The target is the CRISPR system Cms protein Csm2, from Cyanobacteriota.

Target sequence: MAESIKPKLPSQPPNTRQSNMSIVEDIVKTINDLKDGLKTYPIRELVKHAEQFGPYLKQQRLETNQVRKFLDAVNRLKADLGETGDFTKIETEVVLLKPKLAYAAARQRAAKPLGDVMSVAIDKVHSKEDFERLVQLLESIIAYHKAEGGK

Starting minibinder sequence: GRLERIEDEYDRRMLAIYRAADALILPLFDQIDQIAAGGPPSPGQLREIYAKGDRIIALAKESKAAEEVVVADYFRKRAQ

Predicted structure:
Amino acid sequence: MAESIKPKLPSQPPNTRQSNMSIVEDIVKTINDLKDGLKTYPIRELVKHAEQFGPYLKQQRLETNQVRKFLDAVNRLKADLGETGDFTKIETEVVLLKPKLAYAAARQRAAKPLGDVMSVAIDKVHSKEDFERLVQLLESIIAYHKAEGGK
Amino acid sequence: GRLERIEDEYDRRMLAIYRAADALILPLFDQIDQIAAGGPPSPGQLREIYAKGDRIIALAKESKAAEEVVVADYFRKRAQ
């Protein structure tokens, strides 16, 4: 029988007593509750979340090639902002990261959790400092994903 | 066999979903690129760009929801 690429049901439900909220839900709630932009996401909490989320994405079989256009776009915007210091020059392209993520998630099931987290984070980006926090979040997630053996 | 027919149906339905979504989404990406290629967008052009981006998001979510129906049906049939 040829190896199937189709999704499979989990063999066991997750532990619901202590974790009715997955790491994805934890991060999304934290970000949605921020009142004054993504820059207010506490950096220590961000790192703790990324330390959990990176391995989760590895478990979901995310490969960074599945989101390469998104990663490349963020890196270009980081460089552009570093050069100008002016968020207004990248603001439209930051907003347009969301449709790119939605399309990637629609094609790659493994990319959906990253897309969900980054999409709500992008909604909290209105300034240079917010974008810098977005980059810190993304880089931390990718770093822990790679540390777990993710490609 | 029966499992092969289940897998073939899954593949057929998934491909149809992807084709239907791409027929709507890819032109929207192209239209955004065309506006951007004409130089810095006016305020009216920015509204148009953002509206197209929102439409892409909605279409991608619709495509994913359709996929989830196919996935659920696939697992139901495999369990029989």

All structures and binding outcomes described here were computed, not measured.

## Design 1: L46M

Introducing L46M into the starting binder decreased its predicted affinity for the target. Leu46, on the binder's second helix, rested against target Thr92, and methionine did the same, so the contacts do not explain the drop. Leucine was kept.

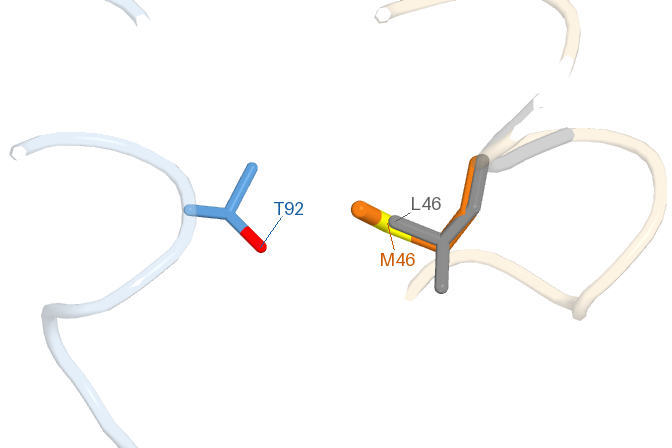
L46M beside target Thr92, with the old binder laid onto the new pose, the old side chain gray, the new one orange and the target blue. The close-ups each come from a single predicted structure, whose polar contacts are dashed; the text goes by what most predictions agree on, which may be fewer bonds.

## Design 2: I25Y/F75D

The I25Y/F75D variant, modelled with the target, was seemingly a far weaker binder than the start. Ile25, on the binder's first helix, had leaned on target Tyr103, while Phe75, on the second, had no steady target contact. The variant could not be placed reliably and was dropped. Tyrosine may have been too bulky, but either mutation could be responsible.

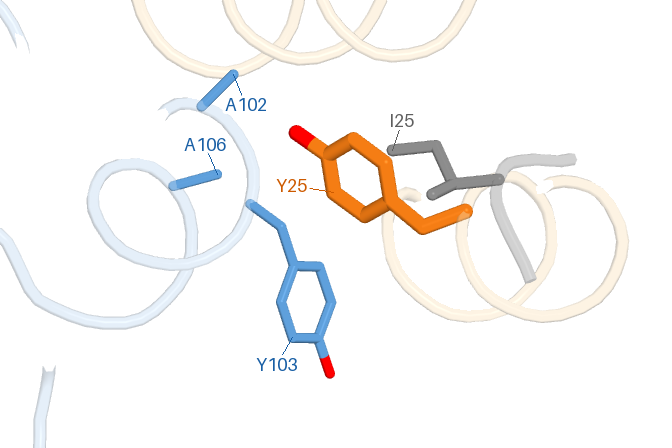
I25Y with target Ala102, Tyr103 and Ala106.

## Design 3: F29G/Y50N

The F29G/Y50N change was predicted to hurt binding severely. Binder Phe29 had covered target Pro99, Lys100 and Tyr103, and binder Tyr50 had packed against target Thr92 and Val95 while hydrogen-bonding to the threonine. Removing both rings probably cost much buried surface, although no dependable complex emerged to confirm it. The start remained the best design so far.

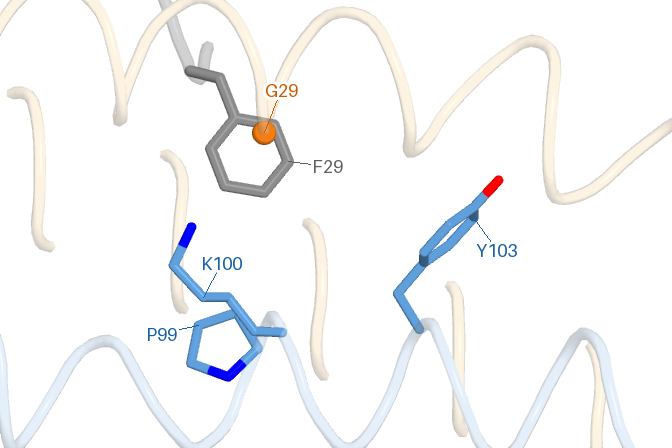
F29G with target Pro99, Lys100 and Tyr103.

## Design 4: A36L

The A36L variant's predicted affinity was far higher than that of the start. Ala36, on the binder's first helix, had made no steady target contact, whereas the longer leucine grazed target Thr92, Glu93 and Leu96. The binder also shifted: its Glu7 reached target Leu9, and its Tyr10 packed against target Lys8 and hydrogen-bonded to that residue's backbone. The gain may owe as much to this repositioning as to leucine's light touch. A36L was carried forward.

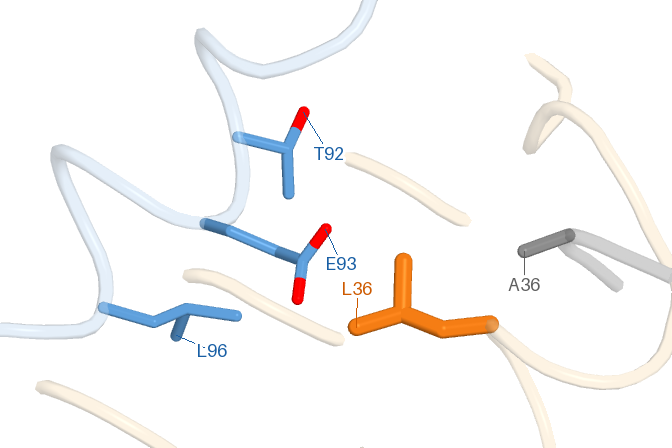
A36L with target Thr92, Glu93 and Leu96.

## Design 5: E7D/I32P

Introducing E7D/I32P into the A36L binder sharply decreased its computed affinity. On the binder's first helix, Glu7 had touched target Leu9 and Ile32 had met target Leu96. The variant had no clear binding position and was discarded. Proline, which interrupts a helix's backbone hydrogen bonds, is the likelier cause, though it was not tested alone.

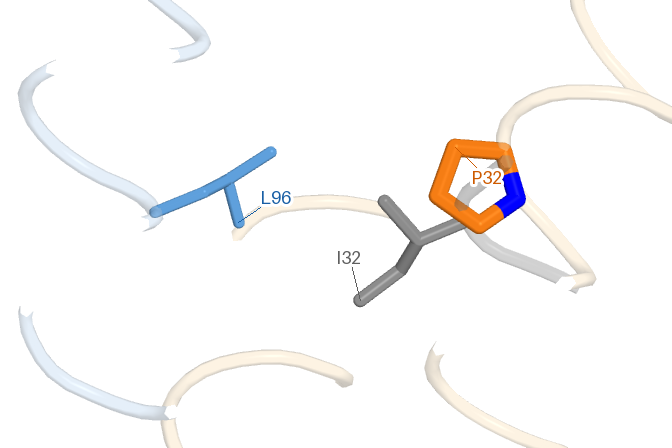
I32P near target Leu96, with the variant laid onto the earlier design's pose.

## Design 6: E68F

Modelled in complex with the target, the E68F variant appeared to bind much more weakly than the best design so far. Glu68, on the binder's second helix, had rested on target Pro14, but phenylalanine found no steady partner. The binder moved, its Glu7 trading target Leu9 for a salt bridge to Lys6, and its Tyr10 trading packing against target Lys8 and Leu9 for Pro7. A large nonpolar ring seems ill suited here, and glutamate stayed.

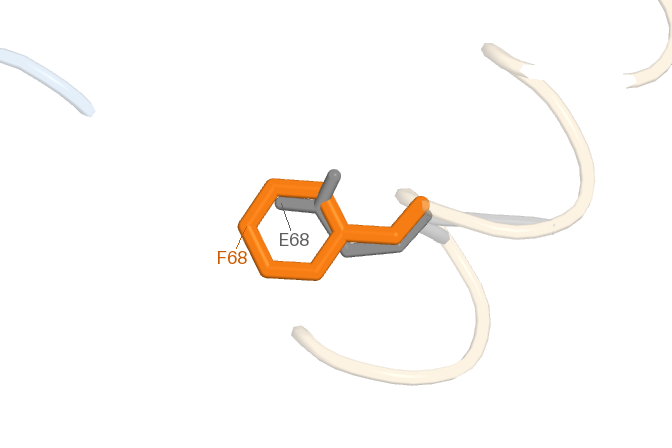
E68F, with the old binder laid onto the new pose and no target residue close enough to draw.

## Design 7: L36P/E68M

The L36P/E68M change greatly hurt predicted binding and was not kept. It replaced binder Leu36, which had brushed the target around Leu96, and binder Glu68, the partner of target Pro14. The new complex was too uncertain to interpret. Proline may have distorted the first helix, but its effect cannot be separated from methionine's.

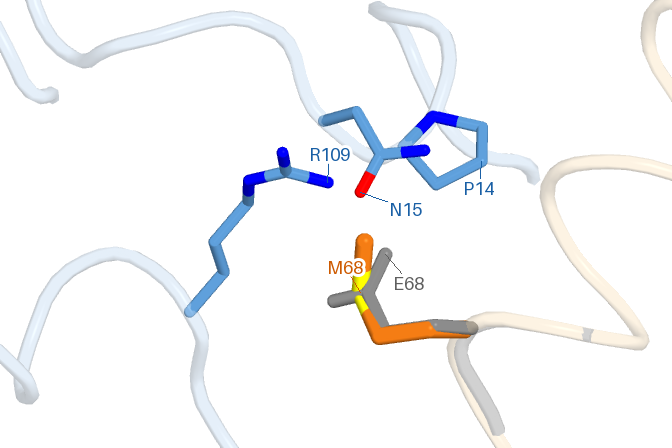
E68M near target Pro14, Asn15 and Arg109, with the variant laid onto the earlier design's pose.

## Design 8: I49L/Y74Q

The I49L/Y74Q variant's computed affinity seemed about the same as that of the best design so far. On the binder's second helix, Leu49 met target Leu96 as isoleucine had, while Gln74 kept tyrosine's contact with target Leu9 but not Pro10. Gains and losses elsewhere may have balanced: binder Phe75 reached target Leu9, for example, while binder Ile32 left target Leu96. Neither mutation was adopted.

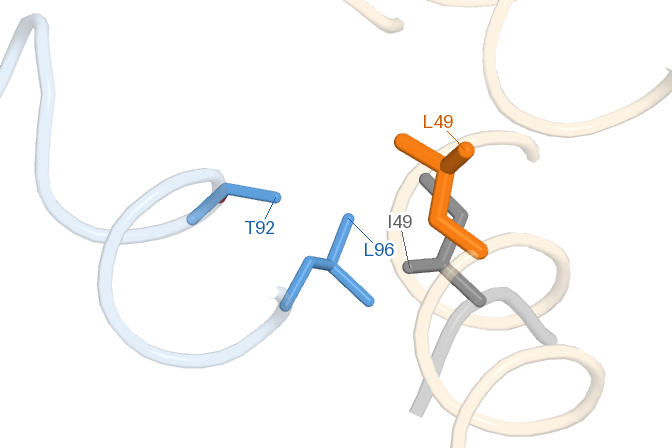
I49L with target Thr92 and Leu96.

## Design 9: F29Y

Introducing F29Y decreased the binder's predicted affinity steeply. Where binder Phe29 had packed against target Pro99, Lys100 and Tyr103, tyrosine hydrogen-bonded to the backbone of Pro99 and Lys100. The binder shifted, and its Glu7 and Tyr10 lost the contacts gained with A36L. Accommodating a hydroxyl in a site suited to a nonpolar ring apparently cost more than the hydrogen bonding returned. Phenylalanine was retained.

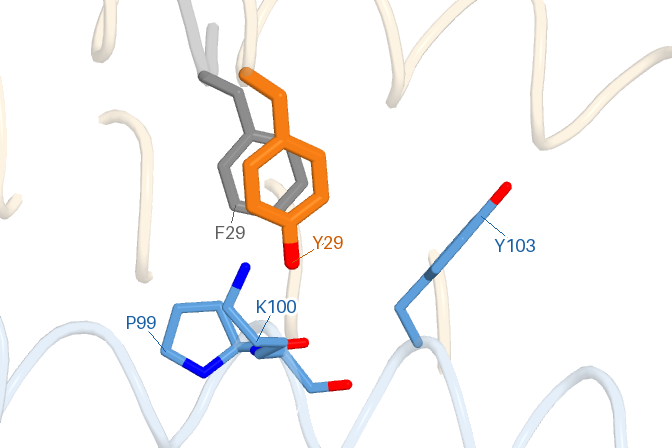
F29Y with target Pro99, Lys100 and Tyr103.

## Design 10: E7R

The modelled E7R variant seemed to bind about as well as the best design so far. Binder Arg7 preserved glutamate's contact with target Leu9, hydrogen-bonded to the backbone of target Pro7 and lay against target Lys6. Repulsion between the positive arginine and lysine may have offset the added contacts. The mutation was left out.

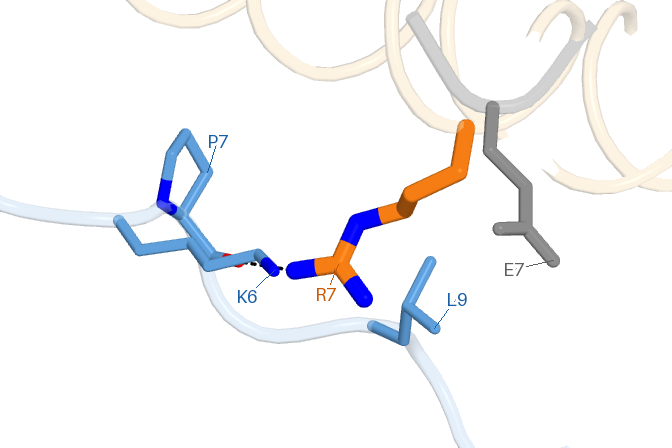
E7R with target Lys6, Pro7 and Leu9.

## Design 11: R19K/I56E

The R19K/I56E change was computed to hurt binding badly. Binder Arg19 had only skimmed target Ala2, whereas Ile56, on the binder's second helix, had sat against target Pro99. Burying a charge beside that nonpolar ring would probably be costly, but with paired mutations and no trustworthy complex, this remains an inference. Both were set aside.

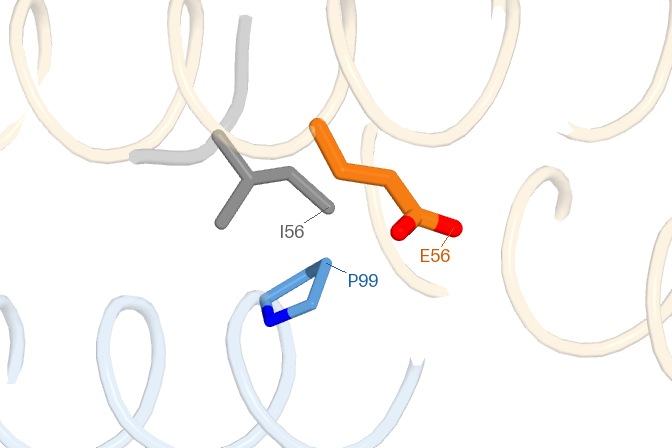
I56E with target Pro99.

## Design 12: D22M

Compared with the best design so far, the D22M variant had a far lower expected affinity. Asp22, on the binder's first helix, had formed a hydrogen bond with target Tyr103 and a salt bridge with target Arg107. Uncharged methionine merely packed against Tyr103, and the binder shifted, losing contacts with target Lys8 and Leu9. Aspartate's polar links probably helped hold the binder in register, and it was kept.

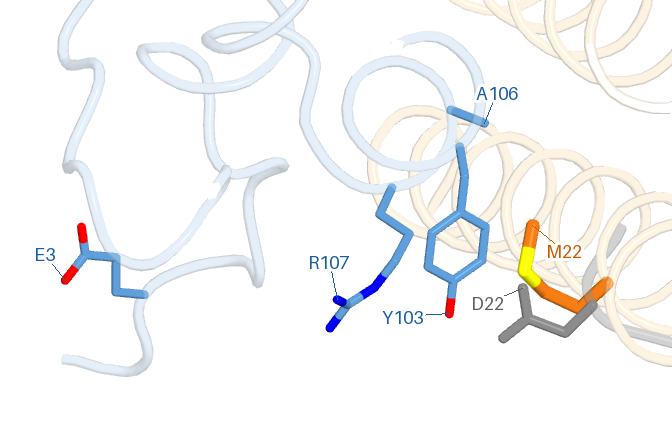
D22M with target Glu3, Tyr103, Ala106 and Arg107.

## Design 13: D22W/Y50I

Introducing D22W/Y50I greatly decreased modelled affinity. The binder gave up both the Asp22 carboxylate that had engaged target Tyr103 and Arg107 and the Tyr50 hydroxyl suited to bonding with target Thr92. Either loss could have mattered, and the new side chains could not be located with confidence. The A36L binder remained the best design so far.

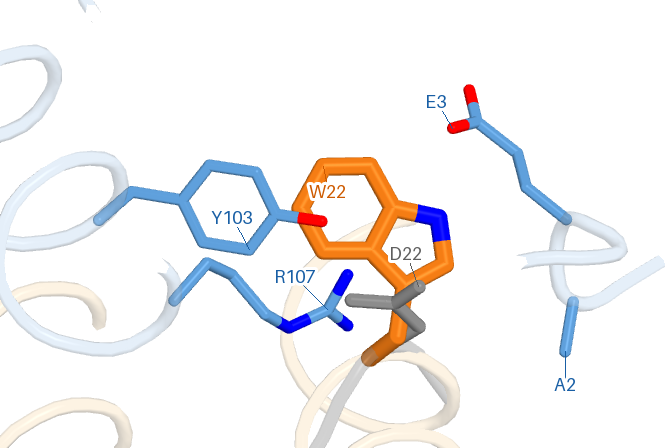
D22W near target Ala2, Glu3, Tyr103 and Arg107, with the variant laid onto the earlier design's pose.

## Design 14: K64I/E68D

The K64I/E68D variant, modelled with the target, was seemingly a stronger binder than the best design so far. On the binder's second helix, Lys64 had touched target Ala106, and isoleucine extended that contact to Ala105, Arg109 and Lys112. Binder Asp68 exchanged glutamate's packing against target Pro14 for a salt bridge with target Arg109. Broader packing and better charge matching at this basic patch could both have helped, though neither mutation was tested alone. Both were carried forward with A36L.

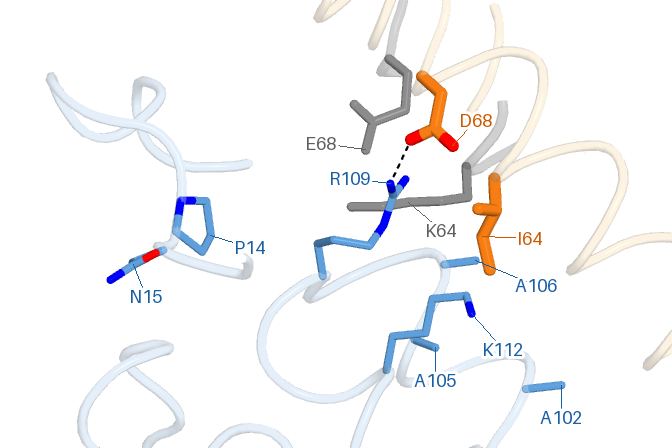
K64I/E68D with target residues including Pro14, Ala105, Ala106, Arg109 and Lys112.

## Design 15: L26Y/D68L

The L26Y/D68L change, made on this new background, strongly hurt predicted binding. Binder Leu26 had contacted target Met1, and leucine at binder position 68 could not reproduce aspartate's salt bridge to target Arg109. The lost charge or tyrosine's extra bulk may have been responsible, but the variant's placement was unresolved. It was dropped.

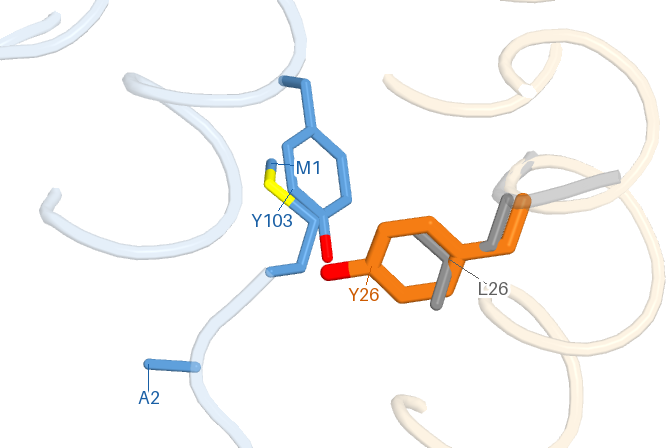
L26Y near target Met1, Ala2 and Tyr103, with the variant laid onto the earlier design's pose.

## Design 16: Y18Q/A60F

The Y18Q/A60F variant's computed affinity was far lower than that of the best design so far. Binder Gln18 still touched target Arg107 but lacked Tyr18's backbone hydrogen bond with it. Binder Phe60 extended alanine's contact with target Ala102 to Tyr103 and Ala106, yet binder Asp22, Ile57 and Ile64 each lost some packing. The ring may have wedged the surfaces apart, although the missing hydrogen bond could also matter. Neither mutation was kept.

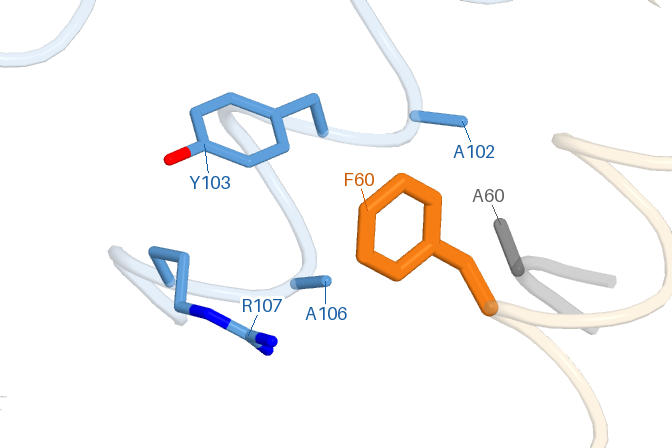
A60F with target Ala102, Tyr103, Ala106 and Arg107.

## Design 17: L15V/G53W

Introducing L15V/G53W into the binder cut its predicted affinity drastically. Binder Leu15 had packed against target Ile5, and Gly53, on the binder's second helix, had just reached target Pro99. Tryptophan may not have fitted in glycine's space, and valine may have fallen short of its partner, but no reliable arrangement emerged to tell. The pair was discarded.

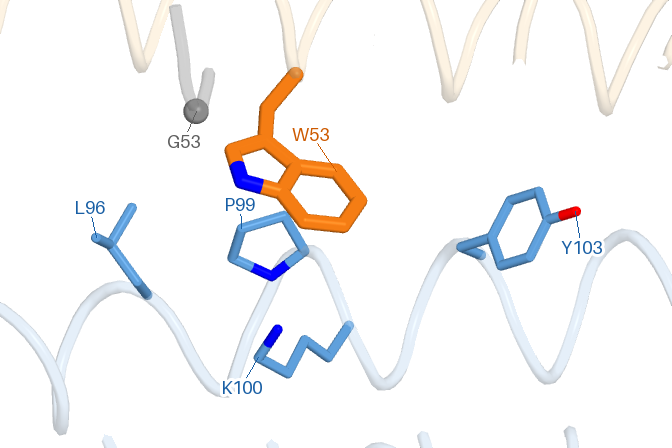
G53W with target Leu96, Pro99, Lys100 and Tyr103.

## What the predictions favor

The best design overall carried A36L/K64I/E68D and was predicted, with a confidently modelled interface, to bind far more strongly than the start.

Final sequence: GRLERIEDEYDRRMLAIYRAADALILPLFDQIDQILAGGPPSPGQLREIYAKGDRIIALAKESIAAEDVVVADYFRKRAQ

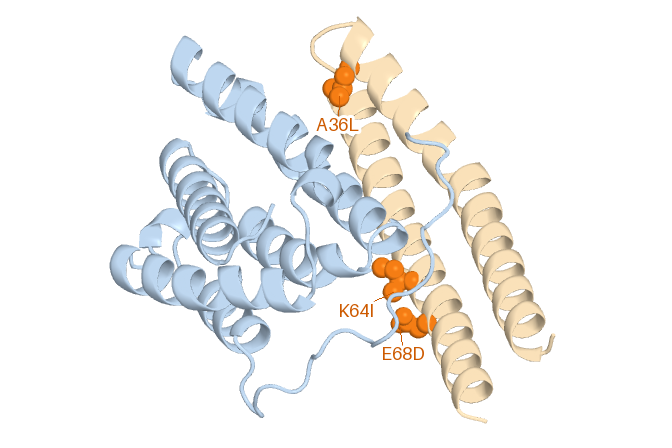
The final complex, with the target pale blue, the binder pale orange and the A36L/K64I/E68D side chains as orange spheres.

The predictions favor a largely nonpolar binder face against the target's helical surface from Thr92 to Ala106. Binder Phe29 and Tyr50 supplied the rings, supported by isoleucines at 25, 32, 49, 56 and 57 and leucines at 36 and 46. Near target Arg107, Arg109 and Lys112, they favor acidic partners, namely binder Asp22, Glu67 and Asp68, alongside packing from Tyr18 and Ile64. Binder Tyr10, Leu15, Leu26 and Tyr74 met the target's N-terminal loop, where binder positions 7 and 74 tolerated some change.

The clearest things to avoid in the binder are an added hydroxyl at 29, methionine at 22 or 46, and phenylalanine at 68. Paired mutations also suggest, less certainly, keeping proline out of the helices, charge away from position 56, and bulky side chains out of positions 53 and 60.